# Editing a minibinder against an Arthrobacter Hpt domain

The starting design was a 93-residue minibinder that laid its first two helices, and the loop between them, against an Hpt domain-containing protein from Arthrobacter.

Target sequence: MRKPHIGKPPLVSWTVQSTLRDDVADPAGYTSFIRTYTEMWPGRYGRLAHSIRVNDWDQAMDAALSLRSSSEMLGAVNLARLALAVEQAIRSRRLHAAGMLLPGLKSCGEDTMSVLLRGSKPAGQQHAGNRA

Starting binder: GLVRLLIRQAKVYTKTFAEDARDIAGALLDLMKRAGYKNRRIIRFVESLRDMPEEERDTVRELLREYRRERRRRGGDMSDEEIERFLEDFLRR

Predicted complex (target, then binder):
């Protein structure tokens, strides 16, 4: 059970992840599933950043929506919030605003993937010998 | 169970690039194989999502719309068995 952290929400919702673990049921399957999603991160960010840089608004919107949707599904609440902000900037044709959000989005995404990978390992391994 | 994950994955699937959609569907198929999942109609549907993501996107959007309607009709959450029957009925068409 995760302790509440006063003043700042966690990067990943325990409730969402607990539901996902229950639906998958197999711990090795869950670990593999999480790894697949985290391995998609560089491509997802890269497509978003590139499309914004070259003013491809359709591609940028698709990239932002894809990132927000997958973040919501995994319970990556902060990443989802930042992806939504980028999505809104793209929808309003505010290229500069969308670009200004990208460094924070990248940092949040990297931290989020690290938390997801760390949390995907079997509890016994994680507890017995904390592996990075 | 895995049919509930399919519904959650469907929401992501409708909003993602074909490359990512293939990986998403593939990951679900791997889980189905690990679990010994046996419903062939549903398995074939997920294989089609992996193999033809652009072609199946409108089907998935319709599936989600019908799923929401069915939930409202029942007045709440559906069990795994109810979701599986819903999927079979939807895919039979």
């Amino acid at each position: 059970m995760r302790k509440p952290h006063i003043g700042k929400p966690p990067l990943v919702s325990w409730t969402v992840q607990s539901t996902l673990r229950d639906d998958v049921a197999d711990p090795a399957g869950y670990t593999s599933f999480i790894r697949t999603y985290t391995e998609m991160w560089p491509g997802r960010y890269g497509r978003l950043a590139h499309s914004i840089r070259v003013n491809d608004w359709d591609q940028a919107m698709d990239a932002a929506l894809s990132l927000r949707s997958s973040s919501e599904m995994l319970g990556a609440v902060n990443l989802a919030r930042l992806a939504l902000a980028v999505e809104q900037a793209i929808r309003s044709r505010r290229l500069h605003a969308a670009g200004m959000l990208l460094p924070g989005l990248k940092s949040c995404g990297e931290d989020t993937m690290s938390v997801l990978l760390r949390g995907s390992k079997p509890a016994g391994q994680q507890h017995a010998g904390n592996r990075a | 169970g895995l049919v509930r994950l399919l519904i959650r994955q469907a929401k992501v699937y409708t909003k993602t690039f074909a490359e990512d959609a293939r990986d998403i569907a593939g990951a679900l198929l791997d889980l189905m194989k690990r679990a010994g999942y046996k419903n062939r109609r549903i398995i074939r549907f997920v294989e089609s999502l992996r193999d033809m993501p652009e072609e199946e996107r409108d089907t998935v959007r319709e599936l989600l719309r019908e799923y929401r309607r069915e939930r409202r009709r029942r007045g709440g959450d559906m069990s795994d068995e109810e979701i599986e029957r819903f999927l079979e009925d939807f895919l039979r068409r």

Binder helix 1 ran from the target's Asp23 past Phe33 to Ser69 and Met73. The loop sat by the target's Ser66 and Arg47, and helix 2 returned across Met40 and Phe33 toward Asp26.

All structures and binding changes here were computed, not measured. Each step was made on the best design so far, the baseline, and compared with it. Edits use binder numbering.

## The interface helices and an outlying position

Step 1, R34F, was expected to weaken binding greatly. On helix 2, binder Arg34 had formed a salt bridge with the target's Asp26 and rested against Gly29. Phenylalanine offers nothing to a carboxylate, which may have mattered, but the variant could not be placed reliably enough to read its contacts.

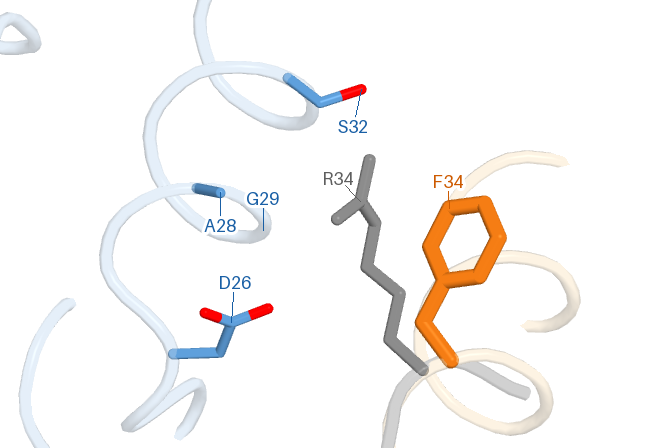
R34F laid onto the earlier pose, with the old side chain gray, the new one orange, and target Asp26, Ala28, Gly29 and Ser32 blue. Each close-up shows one of several predicted models, with close polar atoms joined by dashes; a bond that most other predictions lack is treated as absent in the text.

With K15Y in step 2, predicted binding stayed put. Binder Lys15, late in helix 1, had touched the target's Leu65 and Ser69 and made a backbone hydrogen bond with Ser66. Tyrosine lay against Leu65 and Ser66 instead, while binder Val12 lost touch with target Met73. It looked like an even trade, and the baseline stood.

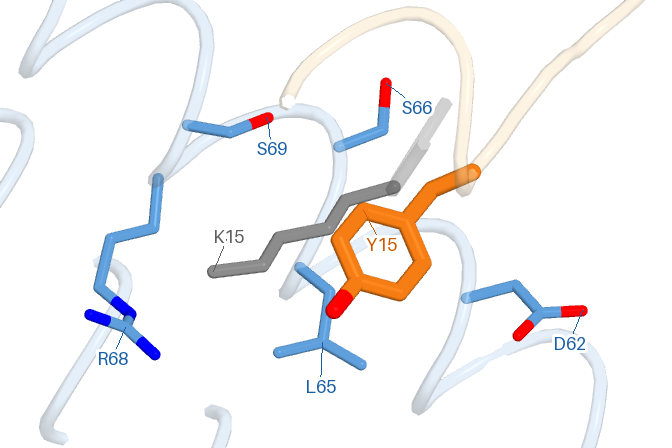
K15Y beside target Leu65, Ser66 and Ser69.

For step 3, E56Q, the binding outlook was likely neutral. Binder position 56 lay on helix 4, and neither glutamate nor glutamine kept any contact with the target, so removing the charge had little to act on.

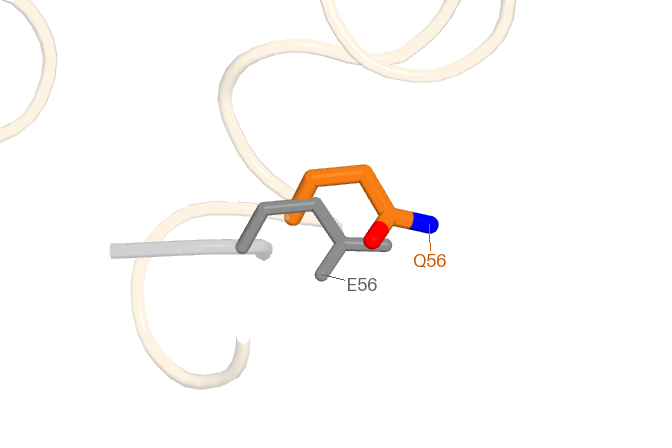
E56Q, with no target residue near enough to draw.

The predicted outcome of step 4, D20Y, was a loss of binding. Binder Asp20, early in helix 2, had leaned on the target's Met40 and formed salt bridges with Arg44 and Arg47. Tyrosine still touched Met40 and Arg44, but binder Phe17 came away from target Arg47, Gln59 and Asp62. A bulky neutral ring was probably a poor substitute for an acid among arginines.

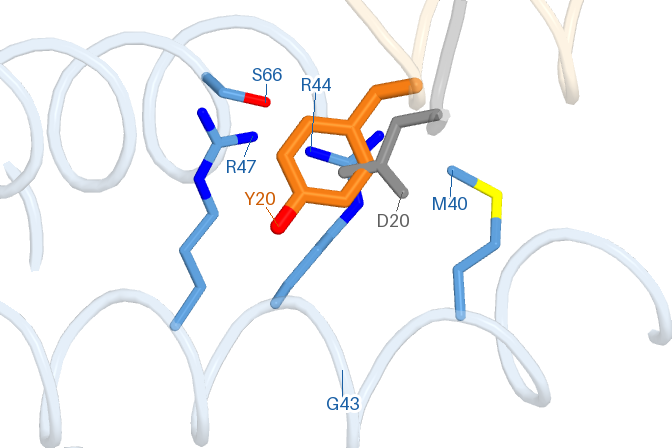
D20Y with target Met40, Arg44 and Arg47.

## The N-terminal end and helix 1

The step 5 variant, G1M with Q9F, had lower predicted affinity than the baseline. Binder Gly1 had made a backbone hydrogen bond to the target's Asp23, and Gln9 had lain on Phe33 while hydrogen bonding to Tyr37. Met1 only grazed target Asp22 and Asp23, Phe9 only grazed Met73, and binder Arg4 left Asp23. Both sites lost contacts, so neither edit could be blamed alone.

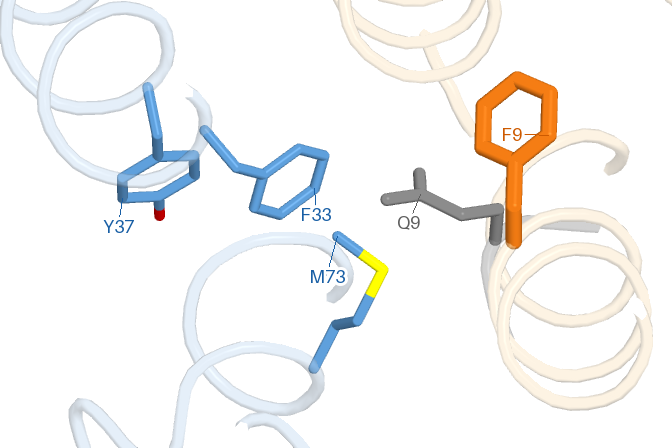
Q9F near target Phe33, Tyr37 and Met73.

Step 6, L2N, was expected to weaken binding sharply. Binder Leu2 had only brushed the target's Asp23 and Val24, and the variant had no dependable pose. Such slight contacts did not explain the drop. Leucine may have supported helix 1 itself, since asparagine is more polar and less suited to the body of a helix.

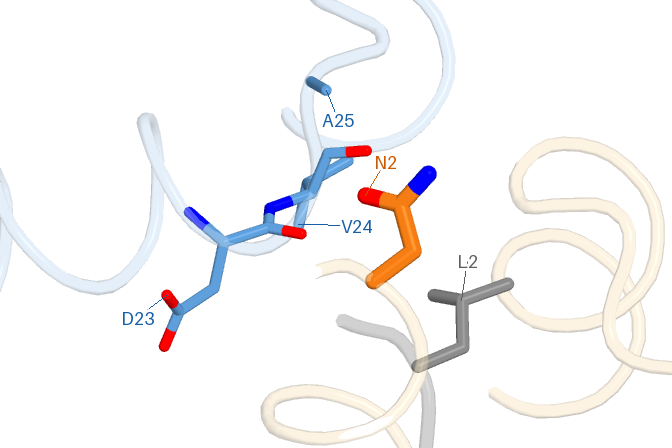
L2N near target Asp23, Val24 and Ala25.

## The end of helix 2, and helix 4

When step 7 made R34A, modelled binding went down. Alanine kept neither the salt bridge to the target's Asp26 nor the contact with Gly29, presumably because it was too short and uncharged. Binder Ile24 also left target Met40, and a new hydrogen bond from binder Asp20 to target Ser66 did not compensate.

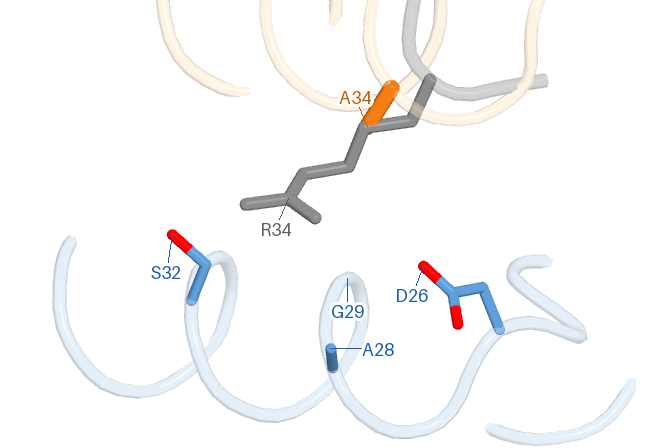
R34A facing target Asp26 and Gly29.

The outlook for step 8, E56M, was likely neutral for binding. Methionine on helix 4 had no lasting contact with the target, just like the glutamate it replaced. Binder Leu5 picked up target Leu20, but the baseline did not change.

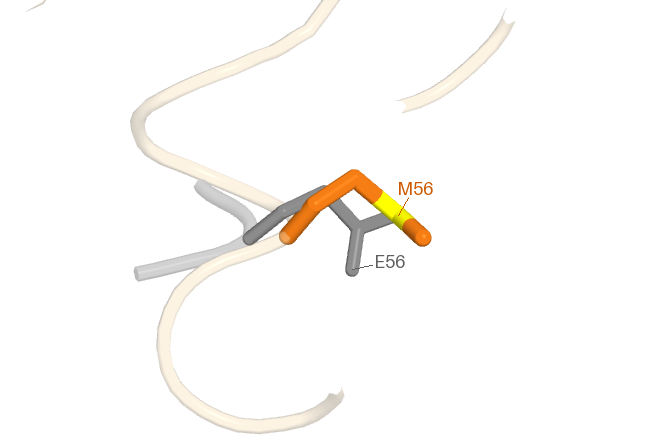
E56M, with no target residue within drawing range.

The computed outcome of step 9, R34W, was weaker binding. Tryptophan hydrogen bonded to the target's Asp26 and lay against Asp26 and Ala28, replacing arginine's salt bridge and its contact with Gly29. An indole can donate a hydrogen bond, but this edge seemed to prefer a flexible, positive side chain.

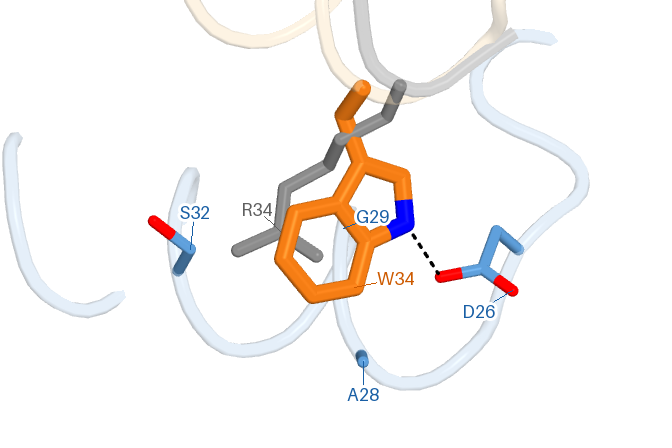
R34W beside target Asp26, Ala28 and Gly29.

## The loop and the helices flanking it

In step 10, K15Y with T16D gave higher predicted affinity and became the baseline. Binder Tyr15 lay across the target's Leu65, Ser66 and Ser69. In the loop, Asp16 kept the hydrogen bond that threonine had made to target Ser66 and added a salt bridge with Arg44. Binder Gln9 lost its hydrogen bond to target Tyr37.

Since K15Y alone had been neutral, the new acid was the likely source of the gain, though it may have needed the tyrosine beside it.

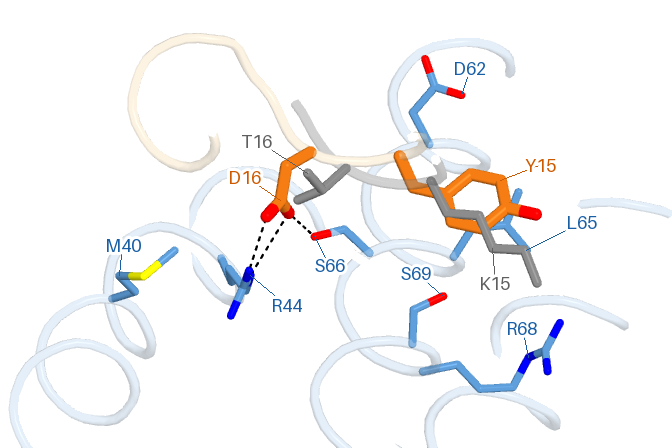
K15Y and T16D with target Arg44, Leu65, Ser66 and Ser69.

Step 11, L5V with R34W, was expected to weaken binding severely. Binder Leu5 had rested on the target's Phe33, where the shorter valine held no contact. Trp34 kept Gly29 but gave up arginine's contacts with Asp26 and Ala28.

The pose shifted, taking binder Gly1, Arg4 and Arg8 off target Asp23. Binder Tyr13, Arg68 and Arg71 instead met target Met40, Asp62 and Leu65, respectively. R34W had already cost something on the earlier baseline, so valine's share was uncertain.

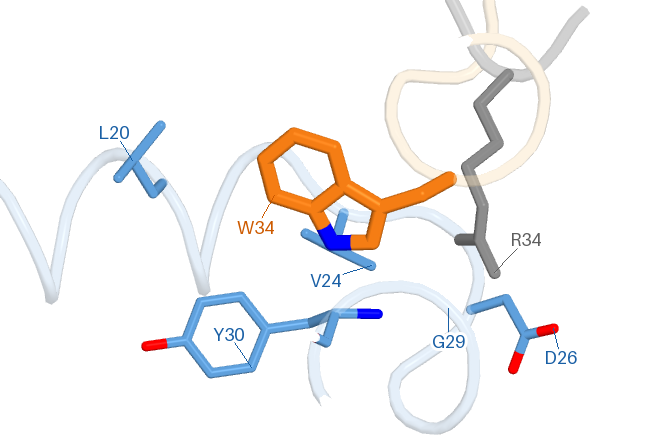
R34W, with the old binder laid onto the new pose, near target Val24, Asp26 and Gly29.

With D20K in step 12, predicted binding fell steeply, and no trustworthy pose emerged. Binder Asp20 had touched the target's Met40 and paired with Arg44 and Arg47. Lysine would bring a positive charge to those arginines, so repulsion was the natural inference.

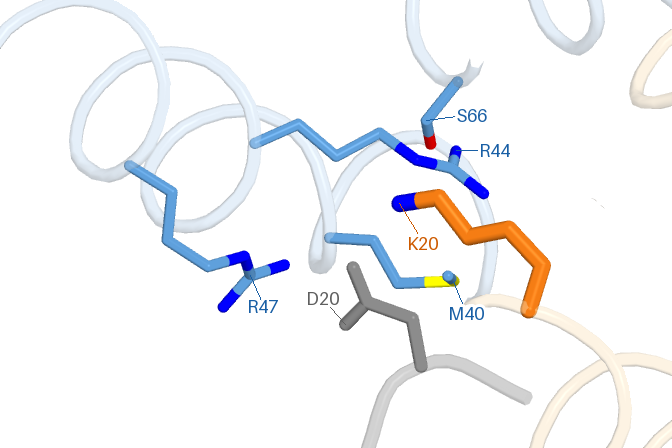
D20K laid onto the earlier pose, by target Met40, Arg44 and Arg47.

For step 13, Q9M, the binding outlook was likely positive, and it was carried forward. Binder Gln9, by then without its hydrogen bond, had simply rested on the target's Phe33. Methionine only skimmed Met73, so the contacts did not explain the gain. A flexible nonpolar chain might have suited these greasy surroundings better than an unpaired amide.

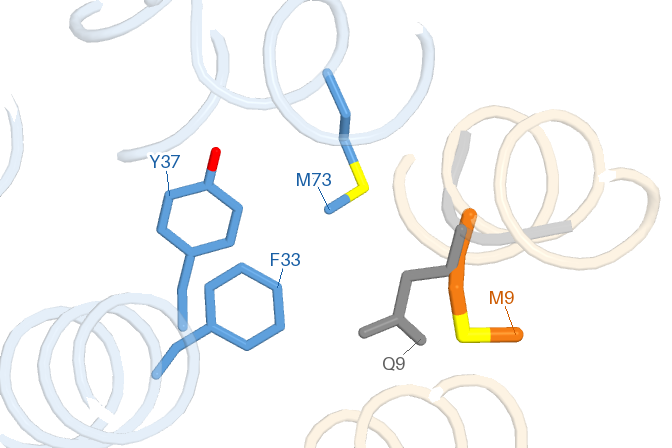
Q9M among target Phe33, Tyr37 and Met73.

The predicted outcome of step 14, R34F on this newer baseline, was a large loss of binding. Binder Arg34 had been touching only the target's Gly29. Phenylalanine sat against Asp26, and binder Glu19 gained a salt bridge with target Arg47. Arg34 had no steady salt bridge to lose here, so the cost may have come from setting a nonpolar ring against an acid.

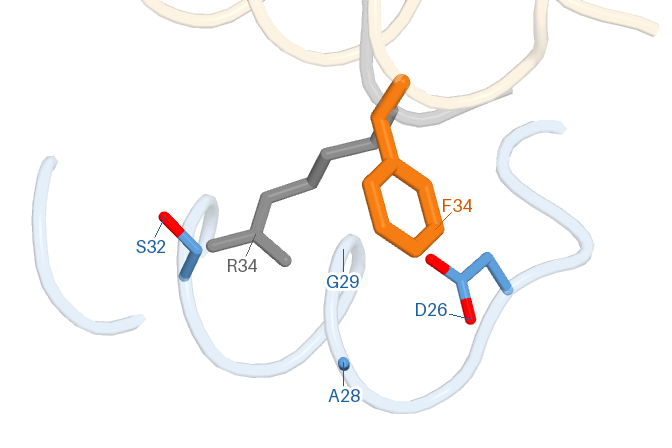
R34F near target Asp26, Ala28 and Gly29.

The step 15 variant, F17S, had higher predicted affinity and became the baseline. In the loop, binder Phe17 had touched the target's Arg47 and Gln59, while serine kept only Arg47. Extra contact therefore did not account for the gain. A small polar residue plausibly suited this charged, polar patch better than a large hydrophobic ring.

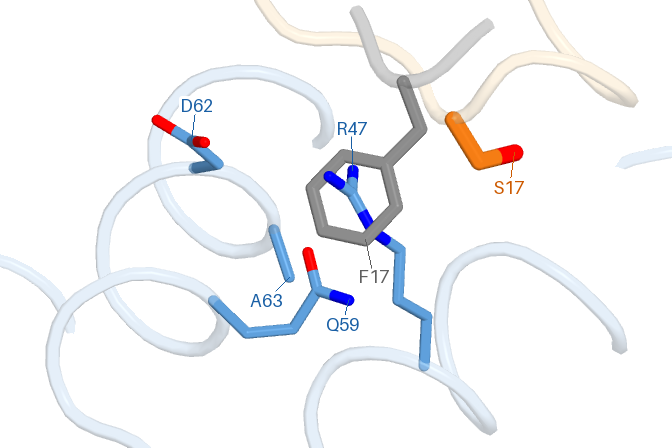
F17S with target Arg47, Gln59, Asp62 and Ala63.

## Around target Asp23 and Met40

Step 16, G1V, was expected to weaken binding. Valine kept glycine's backbone hydrogen bond to the target's Asp23, and binder Arg8 gained contact with target Met73, so the contacts offered no clear cause. The binder's N-terminus may have favored having no side chain, which would also fit the G1M variant.

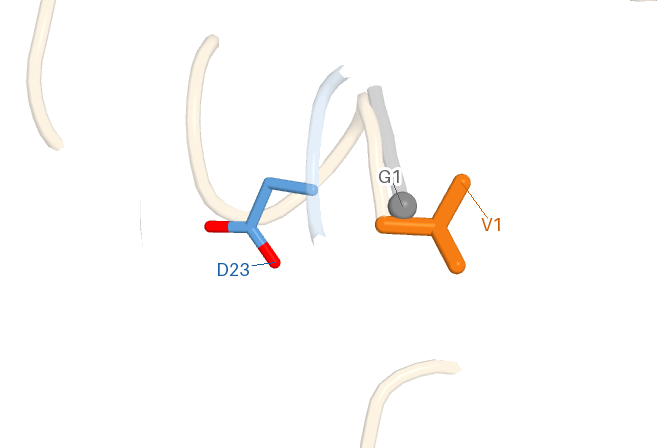
G1V next to target Asp23.

When step 17 made D23I, modelled binding held level and the edit was not kept. The binder's own Asp23, on helix 2, had rested on the target's Met40, and isoleucine did likewise, while binder Ala27 lost target Thr36. This contact apparently needed neither a charge nor a more hydrophobic partner.

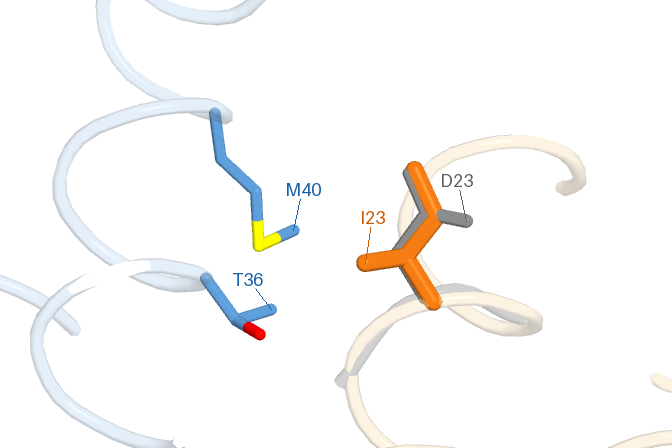
Binder D23I beside target Thr36 and Met40.

The binding outlook for step 18, R8F, was likely strongly negative. Binder Arg8, on helix 1, had formed a salt bridge with the target's Asp23. Phenylalanine instead nestled among target Phe33, Tyr37, Ser70, Met73 and Leu74. Binder Leu5 gained target Tyr30, Ile7 and Lys11 gained Met73, and Lys11 moved away from the like-charged target Arg68.

However, binder Gly1 and Arg4 both let go of target Asp23. The new hydrophobic packing apparently could not replace that polar anchor.

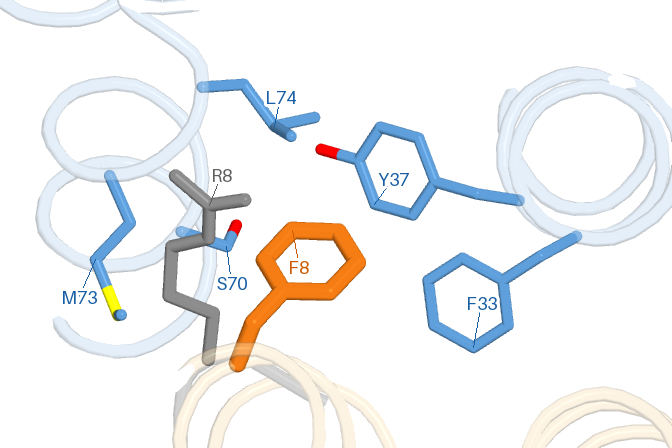
R8F, with the old binder laid onto the new pose, among target Phe33, Tyr37, Ser70, Met73 and Leu74.

## The whole interface

The best design came from step 15 and carried Q9M, K15Y, T16D and F17S. Its predicted binding was far better than the starting design's, and its interface was modelled with confidence.

Final binder: GLVRLLIRMAKVYTYDSAEDARDIAGALLDLMKRAGYKNRRIIRFVESLRDMPEEERDTVRELLREYRRERRRRGGDMSDEEIERFLEDFLRR

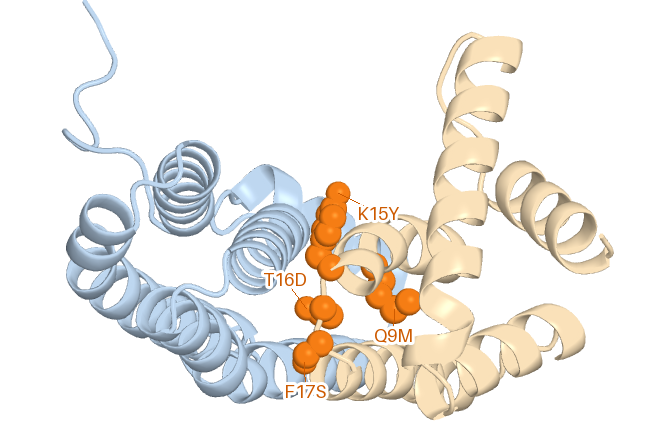
The final complex, with the target pale blue, the binder pale orange and the side chains that differ from the start as orange spheres.

The predictions favored a nonpolar center held between charged anchors. In the center, binder Leu5, Ile24, Ala27 and Leu31 covered the target's Phe33, Ile24 also met Met40, and Val12 lay on Ser69, Ser70 and Met73. Most of these were never varied, so their importance rested on the structures alone. Nearby, methionine was preferred to glutamine at binder position 9.

Around the target's Arg44, Arg47 and Ser66, the predictions favored acidic and small polar binder residues: Asp16 alongside Tyr15, then Ser17 and Asp20. Asp20 did better than tyrosine or lysine, although its only steady contact in the final model was with target Met40.

At the other end, the target's Asp23 was best served by binder Gly1, Arg4 and Arg8, with Leu2 retained, and its Asp26 by Arg34, which beat every replacement tried. Binder positions 23 and 56 tolerated the edits made there.

The predictions argued against a positive charge facing the target's arginines, aromatic rings in place of binder Arg8 or Arg34, and extra bulk at the binder's N-terminus.